Designing a nanobody against an HTH cro/C1-type domain-containing protein

The surface this nanobody covers is a patch of helix and loop where the two ends of the target chain lie near a stretch from its middle. It is largely hydrophobic, rich in methionine, isoleucine, leucine and phenylalanine. The target is an HTH cro/C1-type domain-containing protein, where HTH stands for helix-turn-helix.

Target sequence: MIKLTRLKEMIAEKGQTYKKCAAVIHVSPQTFTKKMHGSSMFGIEEANNLGDFLGMTGKEKIDIFLS

Starting nanobody: QVQLVESGGGLVQAGGSLRLSCAASGRTSSIFAIGWFRQAPGKEREIVGAIIWRVGNTYYADSVRGRVTISRDYAQNTVYLQMNSLKPEDTAVYYCAATTLILQNLPLLPGNVNYWGQGTQVTVSS

Here is the predicted structure of the unmutated complex.
Amino acid sequence: MIKLTRLKEMIAEKGQTYKKCAAVIHVSPQTFTKKMHGSSMFGIEEANNLGDFLGMTGKEKIDIFLS
Amino acid sequence: QVQLVESGGGLVQAGGSLRLSCAASGRTSSIFAIGWFRQAPGKEREIVGAIIWRVGNTYYADSVRGRVTISRDYAQNTVYLQMNSLKPEDTAVYYCAATTLILQNLPLLPGNVNYWGQGTQVTVSS
Repeated sequence: MIKLTRLKEMIAEKGQTYKKCAAVIHVSPQTFTKKMHGSSMFGIEEANNLGDFLGMTGKEKIDIFLS
Repeated sequence: QVQLVESGGGLVQAGGSLRLSCAASGRTSSIFAIGWFRQAPGKEREIVGAIIWRVGNTYYADSVRGRVTISRDYAQNTVYLQMNSLKPEDTAVYYCAATTLILQNLPLLPGNVNYWGQGTQVTVSS
């Protein structure tokens, strides 16, 4: 289960926006919002790239996206 | 792009064993899970089982549970399907399938498959 609440918190903690996160993983802001609500799935490369952008460790990526 | 190539199919007597291989190439870092599907003549393609590529968790369909094992060689980008106690009803074309999507649950559904192999025939004679 992806920990979407924690992901939302990290985005806010890093001072980022959904628009910027969407650009990082090459989706529209609308698509990114759907992913953050669980209405659309993250790809594994999308998750990795977003995690890198937000400064996640490998452990954090696993905990948030793959737990 | 990811390419998937199955091998190891053939003719085997009922009660026998067979190991299928699925070699992945290309952007294999994009793969979340690899699974096996099969399609018998006149039937719909059905899941056999799947493995989460990085962590190794597996799923098996009830129809084959206890008779098949999925494993992977992460270094060689290869997934194996070991089939034992084969029955004539296992006769089918077996397809390797990969998804790039993080799935919350297995099984891997056909609608979530990003890449299909070409298939390998398994024929189980009575």

Residues are numbered sequentially along each chain, without an antibody numbering scheme, and the binder's three recognition loops are called CDR1, CDR2 and CDR3. Every structure and binding outcome here is a computed prediction, and none has been measured. Each mutant is made from the best design so far, the incumbent, and compared with it.

1. With R27N, the binder is predicted to hold the target more loosely. The replacement trades a long, positively charged CDR1 side chain for a short, neutral one. Neither this mutant nor the starting design can be placed reliably on the target, so no contacts explain the difference. The starting design remains the incumbent.

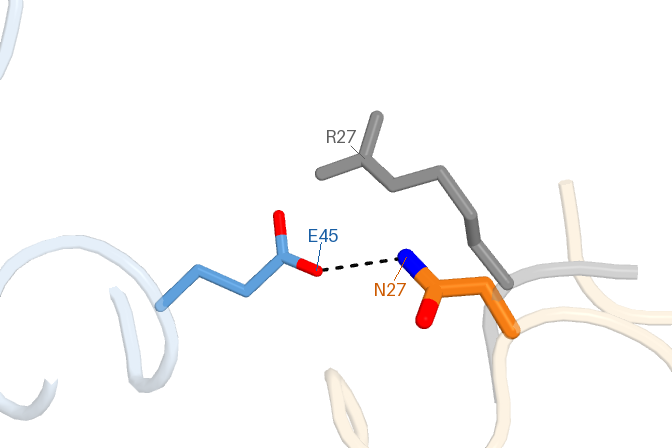
R27N near target Glu45, with the old side chain in gray, the new one in orange and the target residue in blue. Only one of the repeated predictions is pictured each time, with dashes for its possible hydrogen bonds; the description keeps to bonds found in a majority of the models.

2. R54I seems to help predicted binding. Where the starting design has no dependable placement, this mutant sets Ile54 of CDR2 against Ile44, on a target helix. A branched hydrocarbon plausibly suits this greasy patch better than arginine, whose charge is costly to pull out of water. The mutant becomes the incumbent.

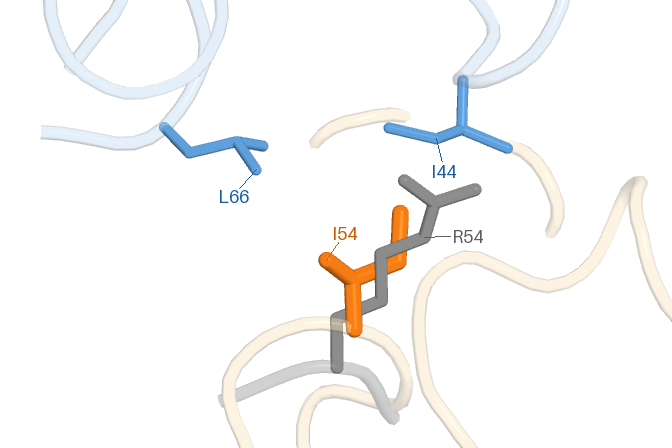
R54I with target Ile44 and Leu66.

3. With S29D+I54Y in place, the binder is expected to roughly match the incumbent. It docks differently, however. Binder Ser29 had a hydrogen bond to target Glu45, whereas Asp29 lies against Thr57 and makes a backbone hydrogen bond with Gly58. Binder position 54 leaves target Ile44, and its new aromatic ring rests on Gly58, Lys59 and Ile62. The new arrangement brings no clear advantage, and neither replacement is kept.

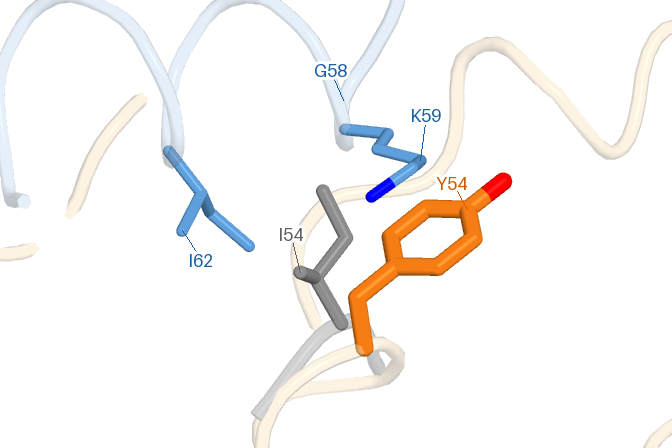
I54Y with target Gly58, Lys59 and Ile62, the old binder overlaid on the new pose.

4. Relative to the incumbent, L101Y+L103M raises predicted affinity. Both positions are in CDR3 and face target Met41. Tyr101 rests on it as the leucine did, and Met103, like its predecessor, only grazes it. Aromatic rings often pair well with methionine sulfur, which may contribute, but the contacts hardly change and neither replacement can claim the gain alone. Both are carried forward.

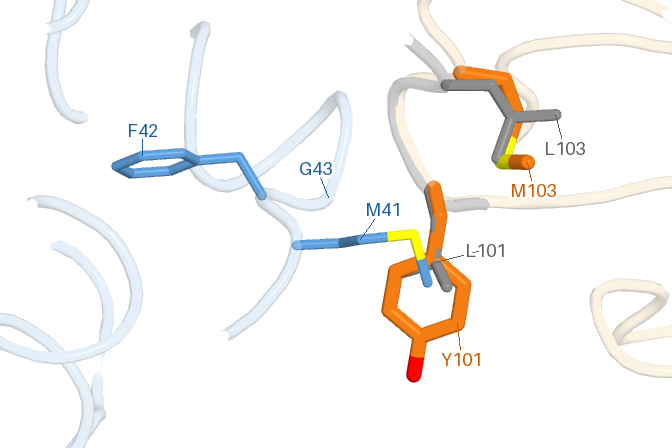
L101Y+L103M with target Met41, Phe42 and Gly43.

5. Once P107S is made, the modelled binder grips the target more tightly. Neither proline nor serine at this CDR3 position keeps a lasting contact with the target, so the effect is presumably indirect. Proline restricts the backbone, and removing it may let the loop settle more comfortably. Ser107 joins the incumbent.

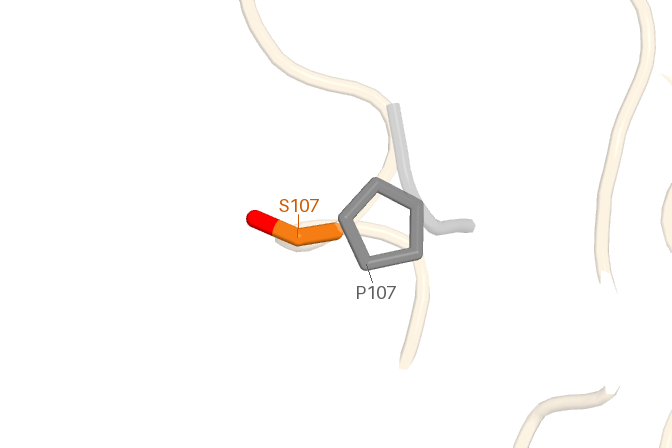
P107S, with no target residue close enough to draw.

6. Q104D appears to hurt computed binding. In CDR3, Gln104 lies against target Met1, and Asp104 keeps that contact while adding a hydrogen bond to the Met1 backbone. One reading is that the new bond cannot repay the cost of partly burying a negative charge beside a hydrophobic surface. Gln104 stays.

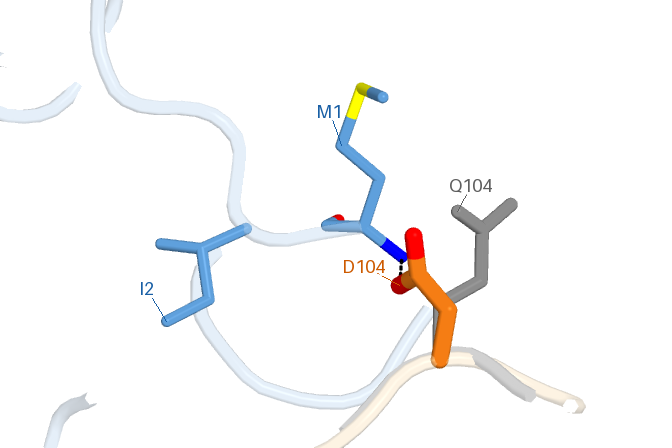
Q104D with target Met1 and Ile2.

7. Carrying N105H, the binder is predicted to perform about as well as the incumbent. Neither asparagine nor histidine at this CDR3 position engages the target steadily, which fits the lack of an effect. Asn105 is retained.

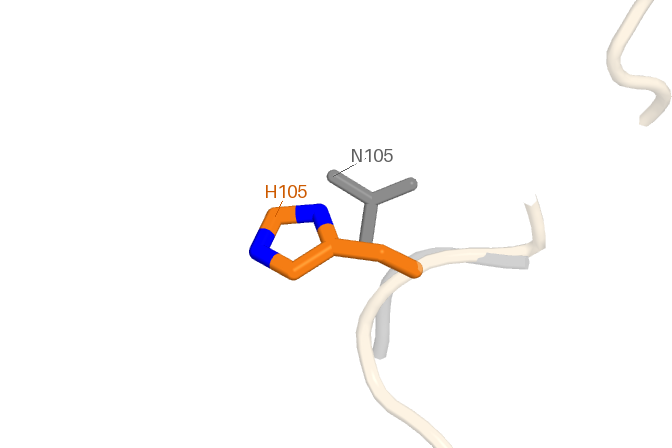
N105H, with no target residue near enough to show.

8. With the incumbent as the baseline, I31L+M103L lowers predicted affinity. Position 31 in CDR1 only brushes target Ile44 with either side chain. Binder Met103 by now sits firmly against target Met41, while Leu103 scarcely reaches it, and the hydrogen bond from binder Ser29 to target Glu45 also disappears. Methionine's longer, more flexible chain may fit better, although the two replacements are not separated here. Both are dropped.

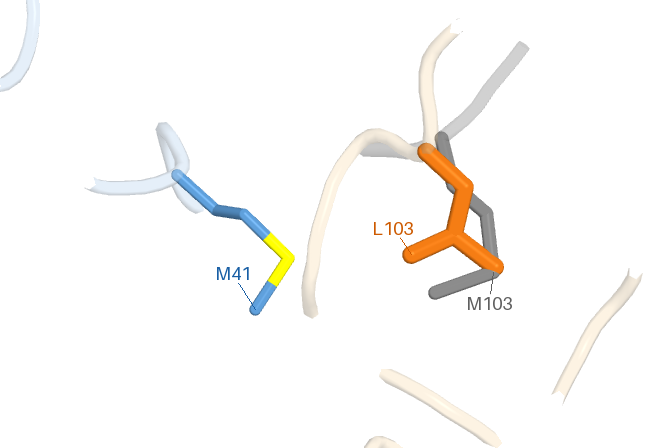
M103L with target Met41.

9. With S29N+Y101L+I102L, the binder is predicted to bind far more loosely. Asn29 gives up the serine's hydrogen bond to target Glu45 and only skims that residue and Ile44. Leu101 still meets target Met41. In CDR3, Ile102 had nestled among target Ile2, Gly43, Ile44, Phe65 and Leu66, with a backbone hydrogen bond to Phe42. Leu102 keeps the bond and now leans on Phe42, but loses Gly43 and Leu66. Any of the three replacements could contribute, and none is kept.

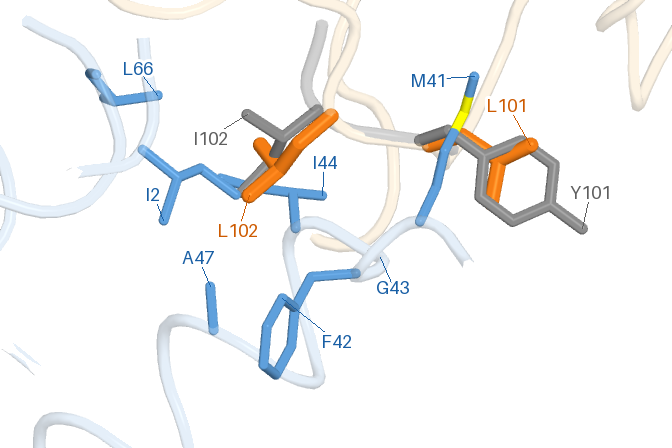
Y101L+I102L with target Ile2, Met41, Phe42, Gly43, Ile44, Ala47 and Leu66.

10. S30L+I102T seems to hurt predicted binding badly. In the incumbent, binder Ser30 rests against target Glu45 and Ile102 fills the hydrophobic site around target Ile44. The mutant can no longer be positioned with confidence. Threonine is branched like isoleucine but smaller and polar, so a poor match to that site is a reasonable suspicion, though Leu30 may share the blame. The incumbent stands.

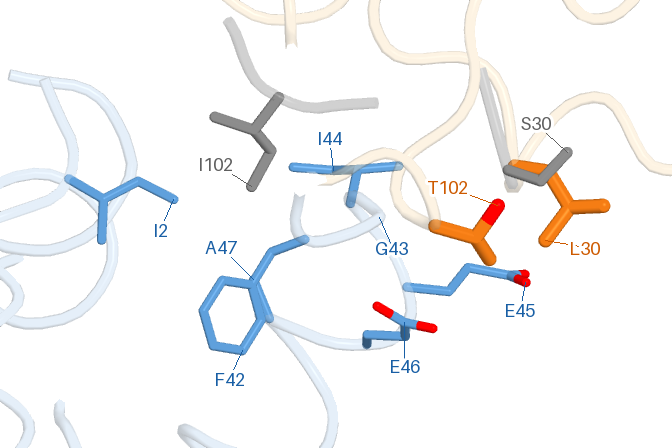
S30L+I102T laid onto the earlier design's pose, with target Ile2 and Phe42 through Ala47.

11. With S29F+M103L+N105H in place, the binder is expected to underperform the incumbent. Phe29 lies against target Glu45 but has no hydroxyl to replace the serine's hydrogen bond. Leu103 again makes only glancing contact with target Met41, and His105 stays clear of the target. Since N105H alone was about neutral, the other two replacements are the likelier causes. All three are set aside.

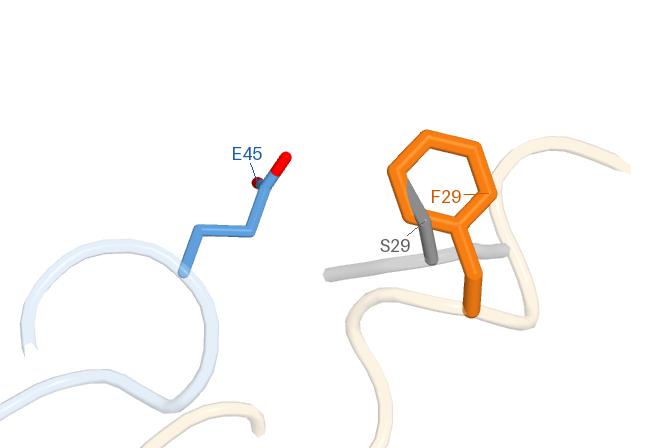
S29F with target Glu45.

12. Against the incumbent, I102L sharply lowers computed affinity. Leu102 preserves the backbone hydrogen bond with target Phe42 and presses on Phe42, Ile44 and Phe65, but lets go of Ile2, Gly43 and Leu66. A new hydrogen bond from binder Gln104 to the backbone of target Ser67 does not compensate. Leucine and isoleucine differ only in where they branch, so this site appears to select for shape as well as hydrophobicity. This replacement could also account for much of the loss in mutant 9. Ile102 stays.

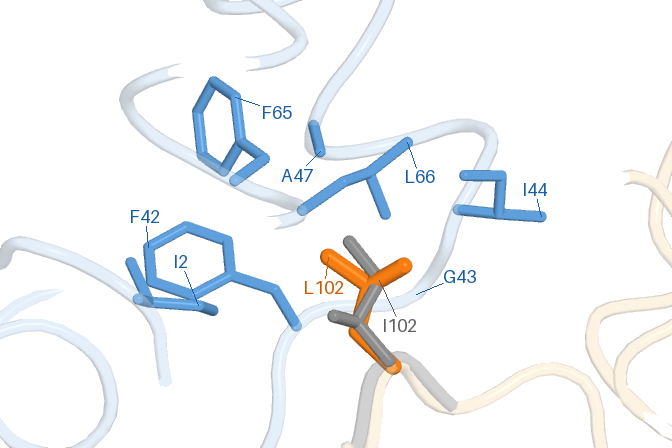
I102L with target Ile2, Phe42, Gly43, Ile44, Ala47, Phe65 and Leu66.

13. Once R27Y is introduced, the modelled binder holds the target more loosely. Binder Arg27 forms a salt bridge with target Glu45. Tyr27 lies against the same glutamate and hydrogen-bonds to it, but a neutral hydroxyl probably attracts a carboxylate less than a positive charge does. Neutral asparagine also fared worse here, albeit without a trustworthy structure. Arg27 is retained.

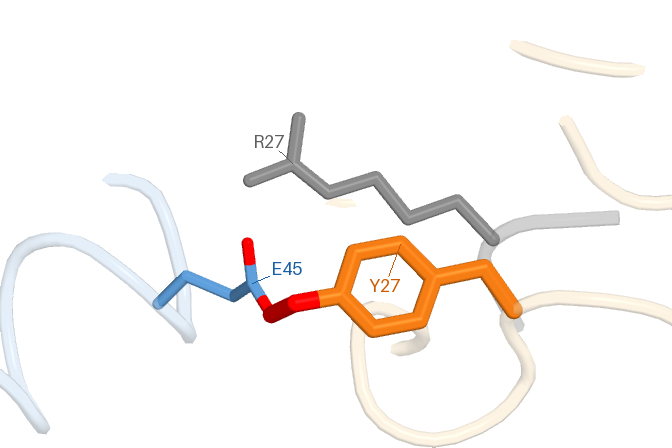
R27Y with target Glu45.

14. I31L+V55S+L108D appears to help predicted binding greatly. Leu31 only brushes target Ile44, as isoleucine did, but the other two positions go from no stable contact to joining the interface. Ser55 in CDR2 rests on target Leu66 and hydrogen-bonds to its backbone, while Asp108 in CDR3 lies against target Met41. Elsewhere, binder Phe32 gains target Met1, and binder Ile52 gains both Met1 and Leu66. Meanwhile, binder Arg27, Ser29 and Ser30 all release target Glu45. A closer fit around the target's chain ends seems to outweigh that loss, though no single replacement can be credited. All three enter the incumbent.

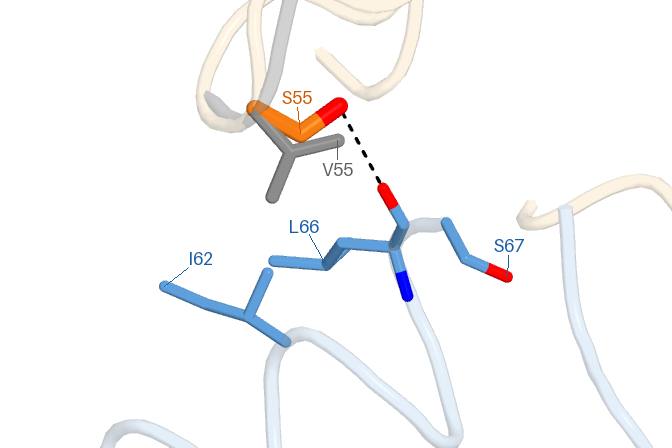
V55S with target Ile62, Leu66 and Ser67, the old binder overlaid on the new pose.

15. With D108T in place, the binder is predicted to fall far short of the incumbent. Thr108 loses the aspartate's contact with target Met41, and the binder shifts. Its Phe32 leaves target Met1, and its Ile52 leaves Met1 and Leu66. Binder Arg27 and Ser30 return to target Glu45, and binder Thr100 makes a backbone hydrogen bond with target Ile44. Neither leucine nor threonine at 108 holds on to the target, which suggests that aspartate helps sustain the favored placement. Asp108 stays.

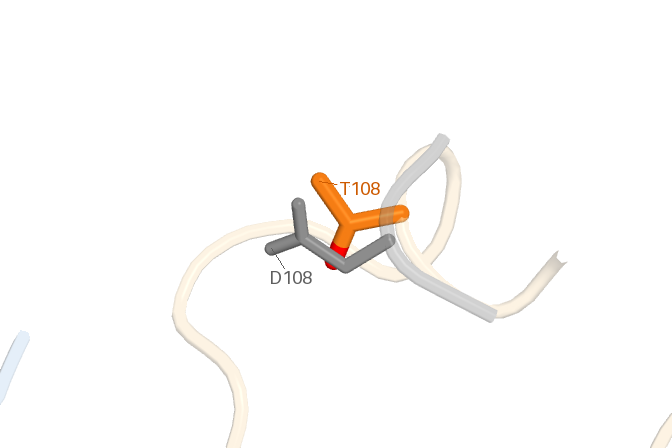
D108T, the old binder overlaid on the new pose, with no target residue close enough to draw.

16. Compared with the incumbent, Y59F lowers predicted affinity by a wide margin. Tyr59 in CDR2 sits against target Met1 and hydrogen-bonds to the backbone of Ser67, bridging the two ends of the target chain. Phe59 lacks only the hydroxyl, yet keeps neither contact, and binder Ile52 loses target Met1 as well. The hydrogen bond probably holds the ring where it can pack. Tyr59 is kept.

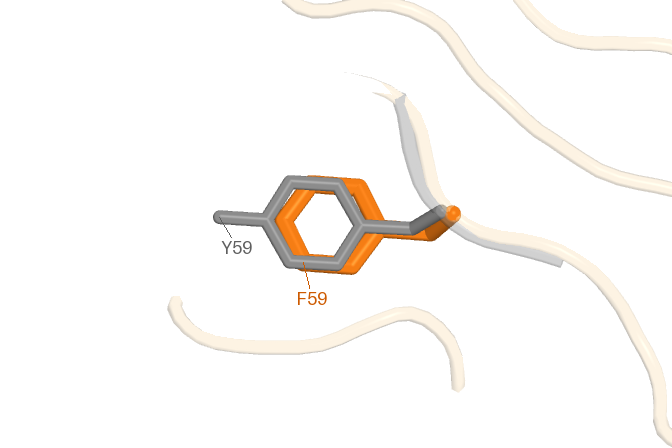
Y59F, the old binder superimposed on the new pose, with no target residue near enough to show.

17. With S55T+N105G, the binder is expected to bind much more loosely. Thr55 loses both the packing and the hydrogen bond that serine made with target Leu66, and Gly105 loses the asparagine's faint touch on target Met1. The other contacts change as in mutant 15, away from the target's chain ends and toward Glu45 and Ile44. Threonine and valine both branch next to the backbone and both fail to engage at position 55, so the site may need a small, unbranched residue. Glycine could also loosen CDR3. Neither replacement is adopted.

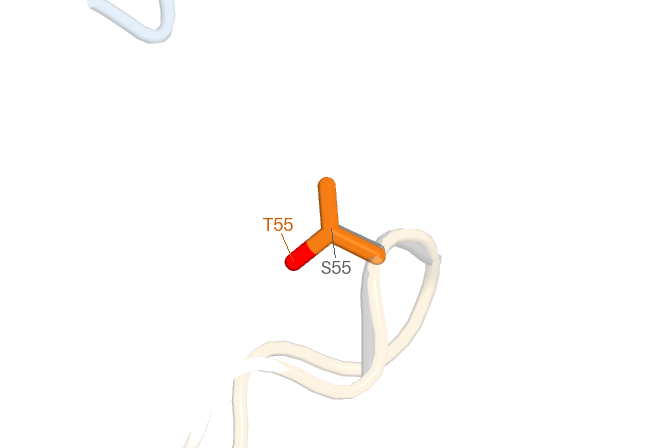
S55T, the old binder laid onto the new pose, with no target residue within drawing range.

18. M103V+N112I seems to hurt modelled binding severely. In this incumbent, binder Met103 lies on target Met1 and shares a backbone hydrogen bond with Ile2. Val103 does neither and merely grazes target Met41. Ile112 in CDR3 rests on Met41 just as asparagine did. The binder shifts, and its Phe32 and Ile52 lose the contacts gained in mutant 14. Its Arg27, Thr100 and Ile102 pick up target Glu45, Ile44 and Leu66, respectively. The contacts point toward the shorter valine as the cause, but it is not tested alone. The mutant is discarded.

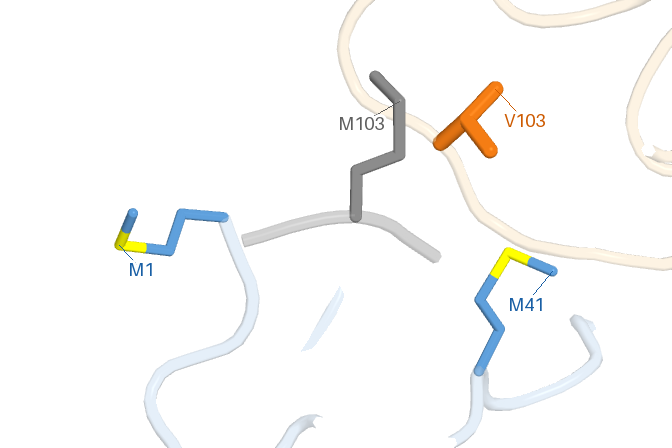
M103V with target Met1 and Met41.

The best design overall is mutant 14, which carries I31L+R54I+V55S+L101Y+L103M+P107S+L108D. It is predicted to bind far better than the starting nanobody, and its interface is modelled with confidence.

Final nanobody: QVQLVESGGGLVQAGGSLRLSCAASGRTSSLFAIGWFRQAPGKEREIVGAIIWISGNTYYADSVRGRVTISRDYAQNTVYLQMNSLKPEDTAVYYCAATTYIMQNLSDLPGNVNYWGQGTQVTVSS

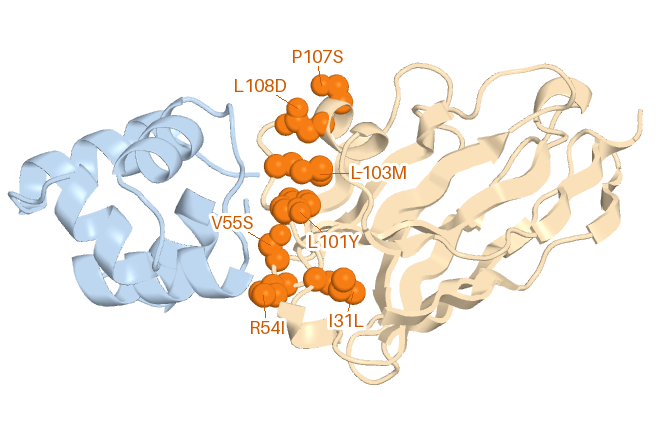
The final complex, with the target in pale blue, the binder in pale orange and side chains that differ from the start as orange spheres.

What the predictions favor against this target is a closely fitted hydrophobic center, secured by hydrogen bonds to the target's backbone. Binder position 102 calls for isoleucine, which contacts target Ile2, Phe42, Gly43, Ile44 and Phe65 and pairs its backbone with Phe42. Beside it, the best design has a long, flexible Met103 on target Met1, with a backbone bond to Ile2, and a neutral Gln104 on Ile2 and Leu4. Binder Tyr101, Asp108 and Asn112 gather around target Met41, with aspartate strongly preferred to threonine at 108. Serine is favored over proline at 107, apparently without direct contact.

At the target's chain ends, the predictions favor nonpolar packing next to well-placed polar groups. Binder Phe32, Ile52 and Ile54 cover target Leu66, and the first two also reach Met1. A small Ser55 hydrogen-bonds to the backbone of target Leu66, while binder Asn57 and Tyr59 bond to that of Ser67.

The changes to avoid are leucine at 102, loss of the hydroxyl at 59, arginine at 54 and aspartate at 104. Arginine also fared better than asparagine or tyrosine at 27 in earlier designs. Threonine at 55 or 102 and shorter, branched residues at 103 look unfavorable too, though they appear only in combined mutants. Finally, the predictions do not favor regaining target Glu45 at the expense of Met1 and Leu66, since every mutant that makes that trade is expected to bind far more weakly.